User: The target is a YybH family protein from Bacteroidota.

Target sequence: MKKLFTLVFLLGMASTLKAQQLPARDSLLLHGMIADWNRAWEVKDHALAARWYSRDAHFTNAFGDKRLGQAQIEALLQEVFALPFVMAGKSETTEHRYQVLSSTQVIVHTAVTRKGQQLPDGSVLPDRRTTHLRVFQKEKEGWRIKAHLISDARDKQTAKH

Starting binder: MKKKVEDLTKEEVKELMLKNFPQIPKERIESIIKNNDLEIAREYLLAFAYLYGISPRKISELE

Modelled complex:
């Protein structure tokens, strides 16, 4: 009895201690969903930008604005895409970090730098660095973004303009 | 009622900039307002809100 419980417990712990791996197919899908979001920003396509959110997704932008659900998130992104100074410049992804929680849940951290943003007089602003945290959930129809938070790295100021 | 940015007057844009961006010299804000039309002044308001961590969508709704 005691030895059997110990063996079962150790087998359970060994299973939880193994690094869970995301199948290559799923990894490509998640990468493609992030790439779709990035491309949507470059071409100002709010429908593409919101395509992969779940219907009940939670979104928080760098200002703490919160939206609930794919439709509200798309509406916010449509408004953002109308802002010339925000859409100026070009984004570059500098890092992806995957945290596999299970076969159906993955957290992805993405470091993004946007360069060449401008004031209306054409003066170029310093690089804007953001980190995106996305929680991906595998649903019946496939993977979806269940939560998305954007953090703005504000350790540098742009007060001299 | 809270105003949208597109409904702000030039004086309201100036007041919001002075209130919300103490890190920007007052004379620069005054120069922006003086030297630009209303549409460009509104764009500066949105750009500064974005730059200094205030939602561009909420800047016209602040008290």
């Amino acid at each position: 009895m005691k030895k059997l419980f110990t063996l079962v417990f150790l087998l359970g712990m060994a299973s939880t201690l193994k690094a869970q791996q995301l199948p290559a197919r799923d990894s490509l899908l998640l990468h493609g969903m992030i790439a779709d979001w990035n491309r949507a920003w470059e071409v100002k396509d709010h429908a593409l930008a919101a395509r992969w959110y779940s219907r009940d997704a939670h979104f928080t932008n760098a200002f703490g604005d919160k939206r609930l659900g794919q439709a509200q998130i798309e509406a916010l992104l449509q408004e953002v895409f109308a802002l010339p100074f925000v859409m100026a410049g070009k984004s570059e992804t500098t890092e992806h970090r995957y945290q596999v929680l299970s076969s159906t849940q993955v957290i992805v951290h993405t470091a993004v730098t946007r360069k060449g943003q401008q004031l209306p007089d054409g003066s170029v602003l310093p690089d804007r660095r953001t980190t995106h945290l996305r929680v991906f959930q595998k649903e019946k129809e496939g993977w979806r973004i269940k939560a998305h938070l954007i953090s703005d790295a504000r350790d540098k100021q742009t007060a001299k303009h | 009622m809270k105003k949208k940015v597109e409904d702000l007057t030039k004086e309201e844009v100036k007041e919001l900039m002075l209130k919300n961006f103490p890190q920007i010299p007052k004379e620069r804000i005054e120069s922006i307002i003086k030297n630009n039309d209303l549409e460009i002044a509104r764009e500066y308001l949105l750009a500064f809100a974005y730059l200094y961590g205030i939602s561009p969508r909420k800047i016209s709704e602040l008290e």

All structures and binding effects discussed here are predicted, not measured. What does the first step, L46G/L51V, do to the binder?

Reply: It reduces predicted binding, so the starting design remains the reference, the best so far. In the binder's third helix, L46 grazes target L83 and F85, while L51 rests against target L125 and T158. After the swaps, the binder cannot be placed reliably. Both remove hydrophobic surface, and glycine may also loosen the helix.

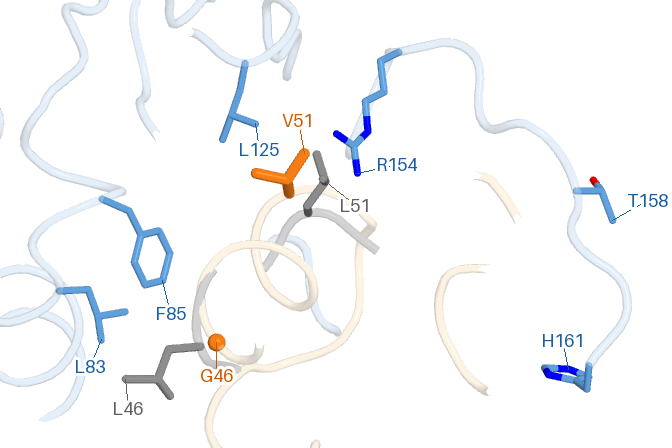
L51V and L46G, with old side chains in gray, new ones in orange, and target residues including L83, F85, L125 and T158 in blue. The close-ups each come from a single predicted structure, whose polar contacts are dashed; the text follows the consensus of the predictions, so the two can differ.

User: What about Q23V/R28A/F48L/R57Q?

Reply: That scores far below the reference. It replaces binder side chains that brush target A159 (Q23), hydrogen-bond to the target's H161 backbone (R28), lean on target L119 (F48) and form a salt bridge with target E79 (R57). No dependable complex emerges, and no single swap can be blamed.

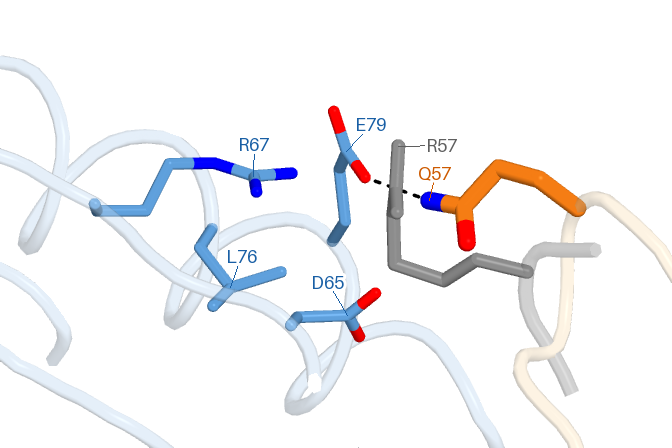
R57Q beside target D65, R67, L76 and E79.

User: And E15A/R57F?

Reply: This design is predicted to bind more tightly and becomes the reference. Binder loop residue R57 pairs with target E79 but sits near the target's positive R67. F57 gives up the salt bridge, avoids that like charge, and touches target V80 and L83 as well as L76 and E79. A ring probably suits this largely hydrophobic patch. Binder position 15 makes no steady contact either way, though its contribution is not separated out.

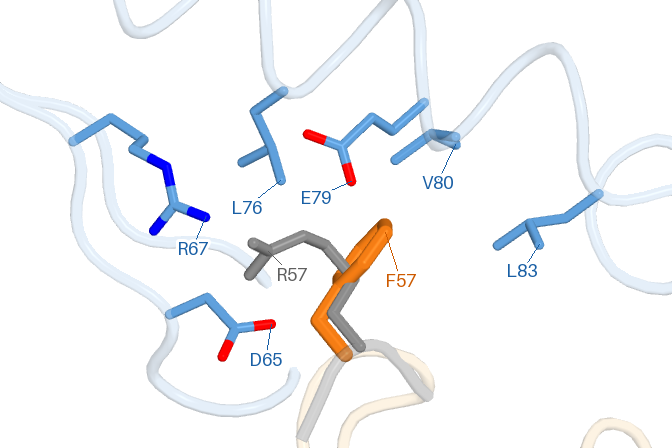
R57F among target R67, L76, E79, V80 and L83.

User: How does P22A/R28H/A47E/Y50M fare?

Reply: Predicted binding is greatly reduced. Binder Y50, in the third helix, nestles among target F63, F85, V86, Q117 and R128, hydrogen-bonding to the last two. Methionine lacks its ring and hydroxyl, while A47E puts a charge where alanine meets target F85. Either may matter more than replacing the peripheral binder P22 and R28, but the new arrangement is too uncertain to tell.

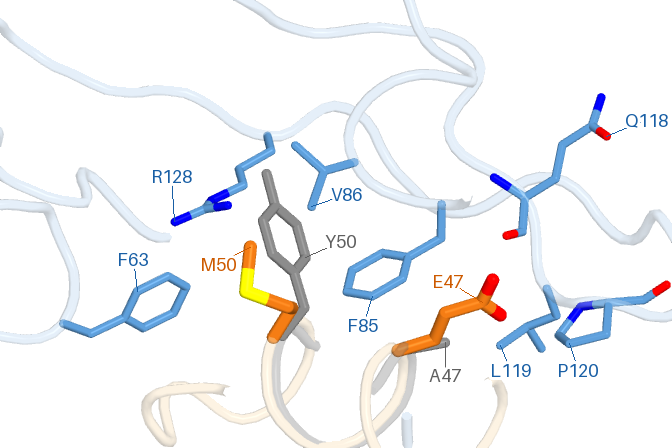
Y50M and A47E with target F63, F85, V86, P120 and R128.

User: What happens with Y50K/L51A?

Reply: It scores far below the reference, with no trustworthy bound structure. Lysine replaces the binder's aromatic ring with a positive charge near target R128, a plausible mismatch. Binder L51 bonds to target R154 through its backbone, which alanine could do in principle, so Y50K is the likelier cause.

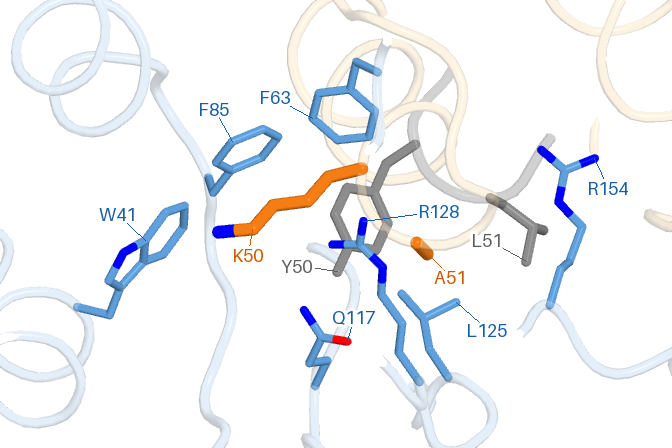
Y50K and L51A near target F63, F85, L125, R128 and R154.

User: And Y50W/G53Y?

Reply: Predicted binding is essentially unchanged, and the reference stays. Binder W50 still meets target F63, F85, V86 and R128 but loses the tyrosine's hydrogen bonds. In the following loop, Y53 lies against target D152 and hydrogen-bonds to R154, which glycine only skims. Gains and losses may cancel.

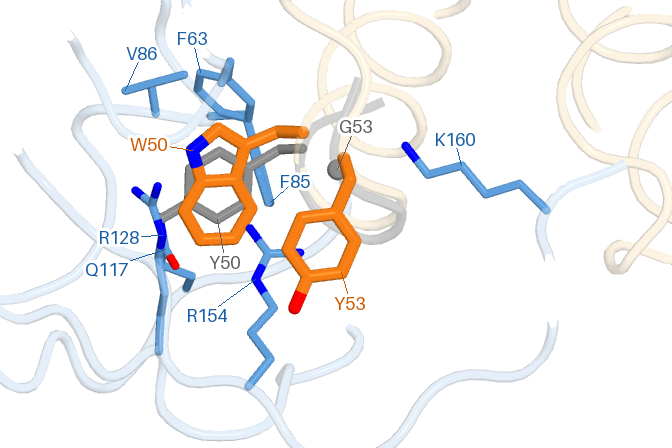
Y50W and G53Y with target F63, F85, Q117, R128 and R154.

User: What does L46K/K58R do?

Reply: It improves predicted binding, and both swaps enter the reference. Binder loop residue R58 keeps lysine's salt bridge to target D65 and adds a hydrogen bond to the target's F63 backbone, as arginine's branched tip allows. Binder K46 settles against target L83 and F85, which leucine hardly reaches, probably using its long hydrocarbon stem. Binder E43 and Y44 also gain contact with target P84 and D121, respectively. Either swap could supply the benefit.

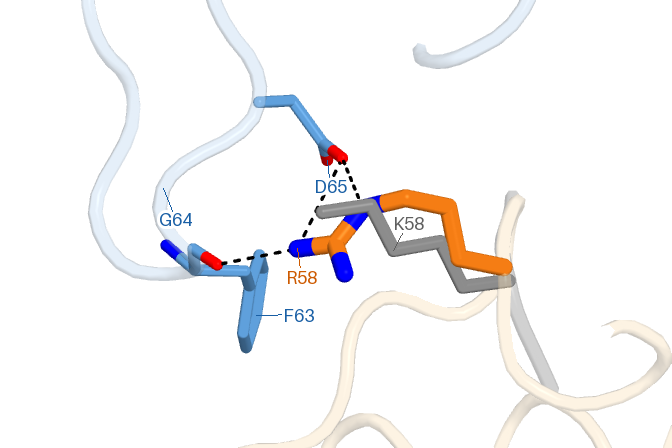
K58R beside target F63, G64 and D65.

User: How about E43M/Y44W/K46M/R58K?

Reply: This variant is predicted to bind more weakly. In the third helix, W44 reaches target L119 but lacks tyrosine's hydrogen bonds to target D121, M43 loses touch with target P120, and M46 keeps lysine's partners. Returning to K58 drops the bond to the target's F63 backbone. Several of these changes could share the cost.

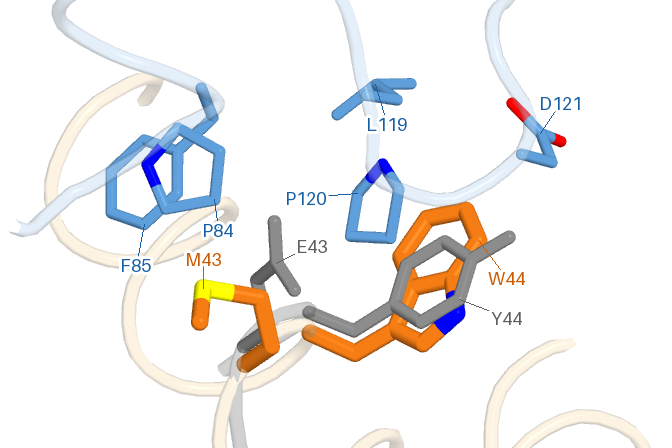
Y44W and E43M with target P84, F85, L119, P120 and D121.

User: What comes of Y44R/F57Y?

Reply: Predicted binding is sharply reduced, and the binder's placement becomes uncertain. Y44R removes a ring lying against target P120 and D121, and any attraction to that aspartate does not appear to rescue the design. F57Y adds a hydroxyl by target L76, V80 and L83, where burying it could be costly.

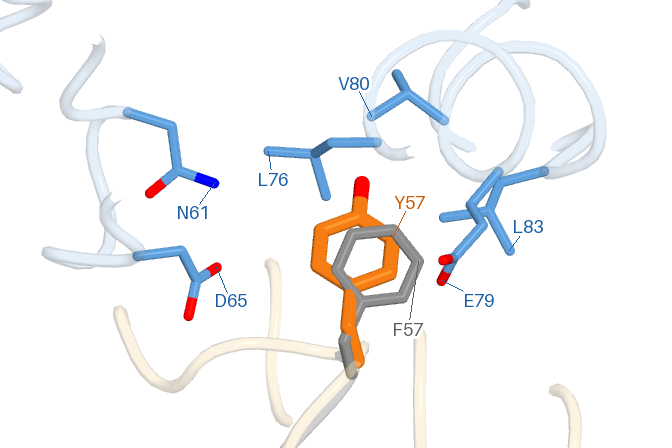
F57Y among target L76, E79, V80 and L83.

User: And Y50H/R58F?

Reply: The pair scores far below the reference. Binder H50 retains most of tyrosine's neighbors but loses target Q117. F58 makes no lasting contact, giving up arginine's links to target D65 and F63. Binder E43 and Y44 also lose some contacts. The missing polar interactions are a plausible explanation.

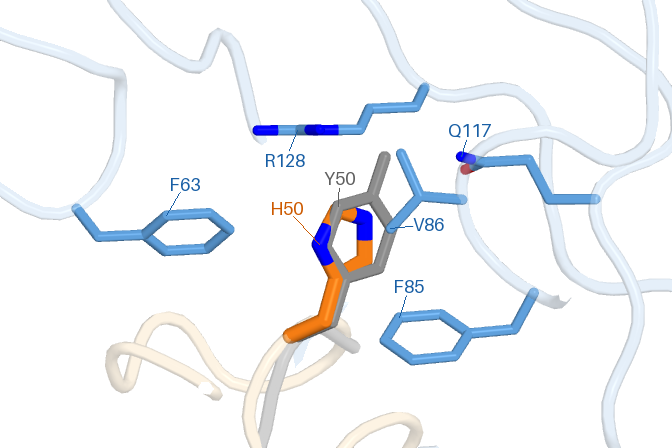
Y50H with target F63, F85, V86, Q117 and R128.

User: What about N20K/I24V/E43M/K46M?

Reply: Predicted binding is reduced. Binder positions 20 and 24 have no steady target contact before or after. M43 still meets target P84, F85 and P120, and M46 still meets target L83 and F85, so the contacts do not explain this result.

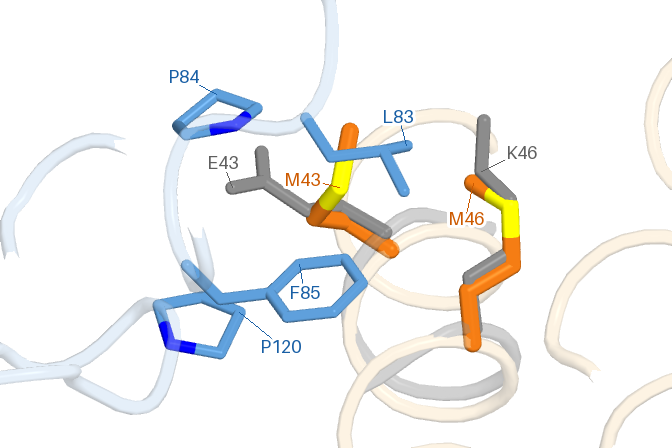
E43M and K46M beside target L83, P84, F85 and P120.

User: How does E43Y/P56I compare?

Reply: It is predicted to bind much more weakly. Binder Y43 keeps glutamate's neighbors and adds a hydrogen bond to the target's F85 backbone. However, binder loop positions 55 and 56 both lose contact with target F63, and binder Y44 loses part of its hold on target D121. Proline may shape that loop, or the bulky tyrosine may shift the helix.

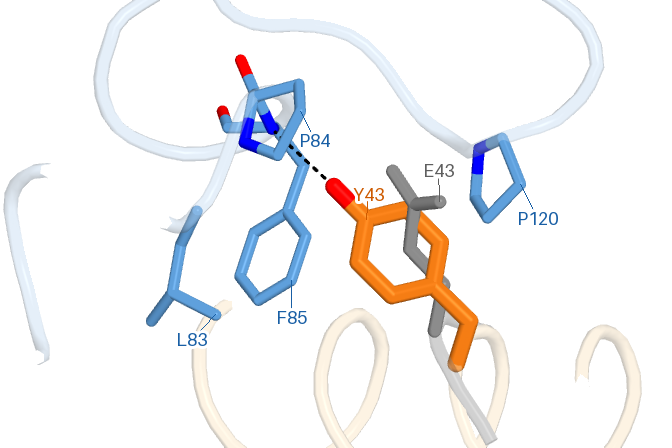
E43Y near target L83, P84, F85 and P120.

User: And E43R/A47M?

Reply: That step scores far below the reference and yields no clear binding arrangement. Binder E43 and A47 both lie against target F85. Methionine may be too large for alanine's space, although the charge reversal at 43 could also contribute.

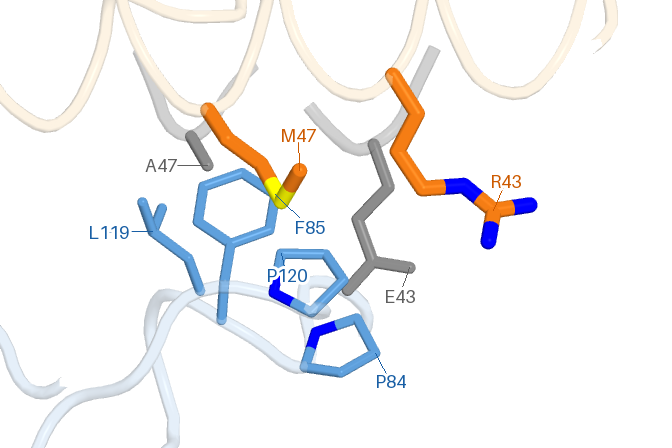
A47M and E43R with target P84, F85, L119 and P120.

User: What does E43D/A47S/Y50F/S55A give?

Reply: A large reduction in predicted binding, with no reliable complex to inspect. Y50F removes the hydroxyl from a residue that hydrogen-bonds to target Q117 and R128, and S55A does likewise beside target D65. Near target F85, D43 is shorter and S47 more polar. These modest chemical changes may add up.

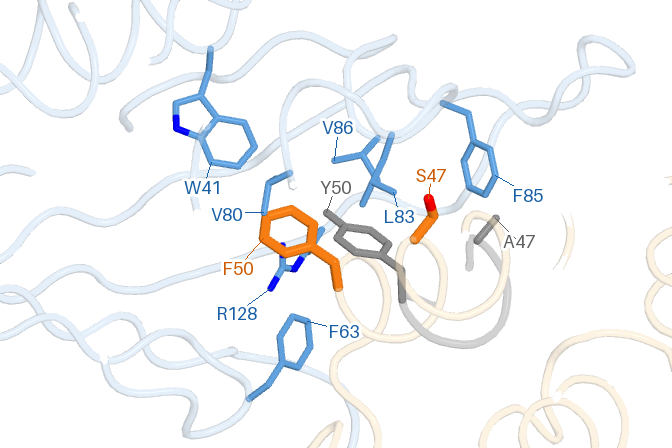
Y50F and A47S near target F63, F85, V86 and R128.

User: How about I40E/E43M/Y44F/S60G?

Reply: It scores above the reference and replaces it. Binder M43 keeps contact with target P84, F85 and P120, and F44 stays against target P120 and D121 without tyrosine's hydrogen bonds. Binder A47 gains target P120, while binder K46 loses target L83. Position 40 still only grazes target P120, and 60 still has no steady contact.

A more hydrophobic helix face may suit these target rings, but no swap is isolated. Both earlier designs with E43M also carry K46M, which could account for their decline.

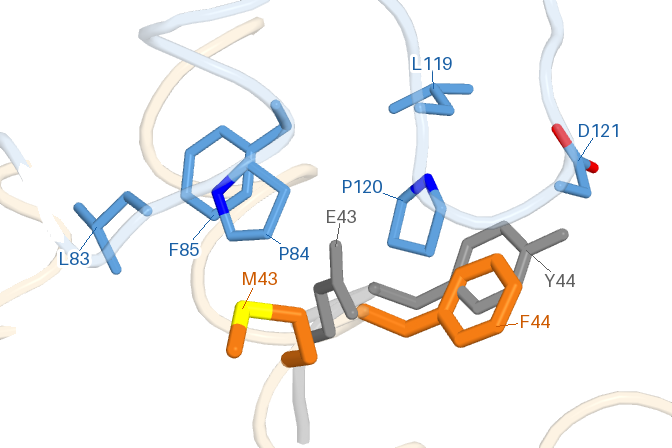
E43M and Y44F with target P84, F85, P120 and D121.

User: And K46E/A47E?

Reply: Predicted binding is greatly reduced, and the reference stays. Binder K46 and A47 both touch target F85, with A47 also meeting target P120. With glutamates there, no convincing placement is found, possibly because burying negative charges against these nonpolar rings is unfavorable.

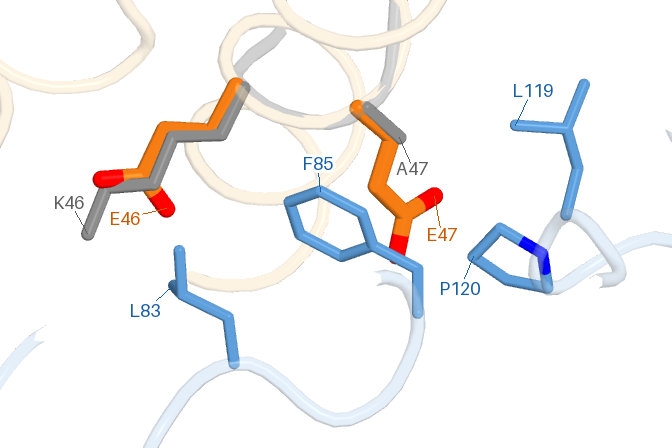
A47E and K46E beside target L83, F85, L119 and P120.

User: Which design is best overall, and what does this target want?

Reply: The best carries E15A/I40E/E43M/Y44F/L46K/R57F/K58R/S60G and is predicted to bind far more tightly than the start.

Its sequence: MKKKVEDLTKEEVKALMLKNFPQIPKERIESIIKNNDLEEARMFLKAFAYLYGISPFRIGELE

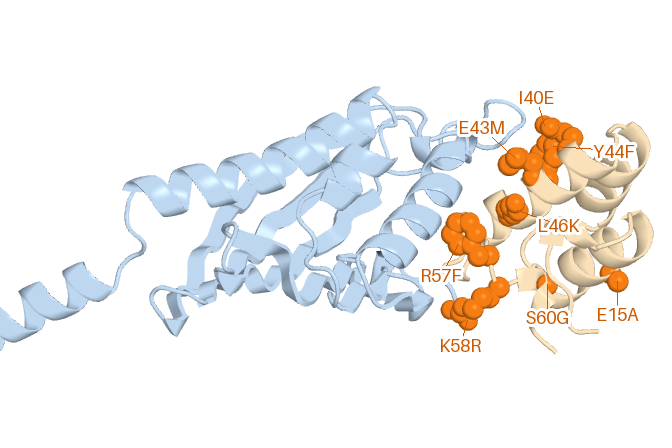
The whole final complex, with the target pale blue, the binder pale orange, and side chains that differ from the start as orange spheres.

The predictions favor a largely hydrophobic face on the binder's third helix: M43, F44 and a small A47 around target P84, F85 and P120, with K46 alongside, and F48 and L51 against target L119 and L125. Binder Y50 supplies both a ring for target F63, F85 and V86 and hydrogen bonds to target Q117 and R128.

In the following loop, they favor S55 and P56 against target F63, phenylalanine at 57 on target L76, V80 and L83, and arginine at 58 linking target D65 and the F63 backbone.

They disfavor designs with bulk or charge at binder position 47, a nonaromatic residue at 50, glycine, methionine or glutamate at 46, or loss of the proline at 56 or the positive charge at 58. Because every step combines swaps, these preferences for individual positions remain inferences.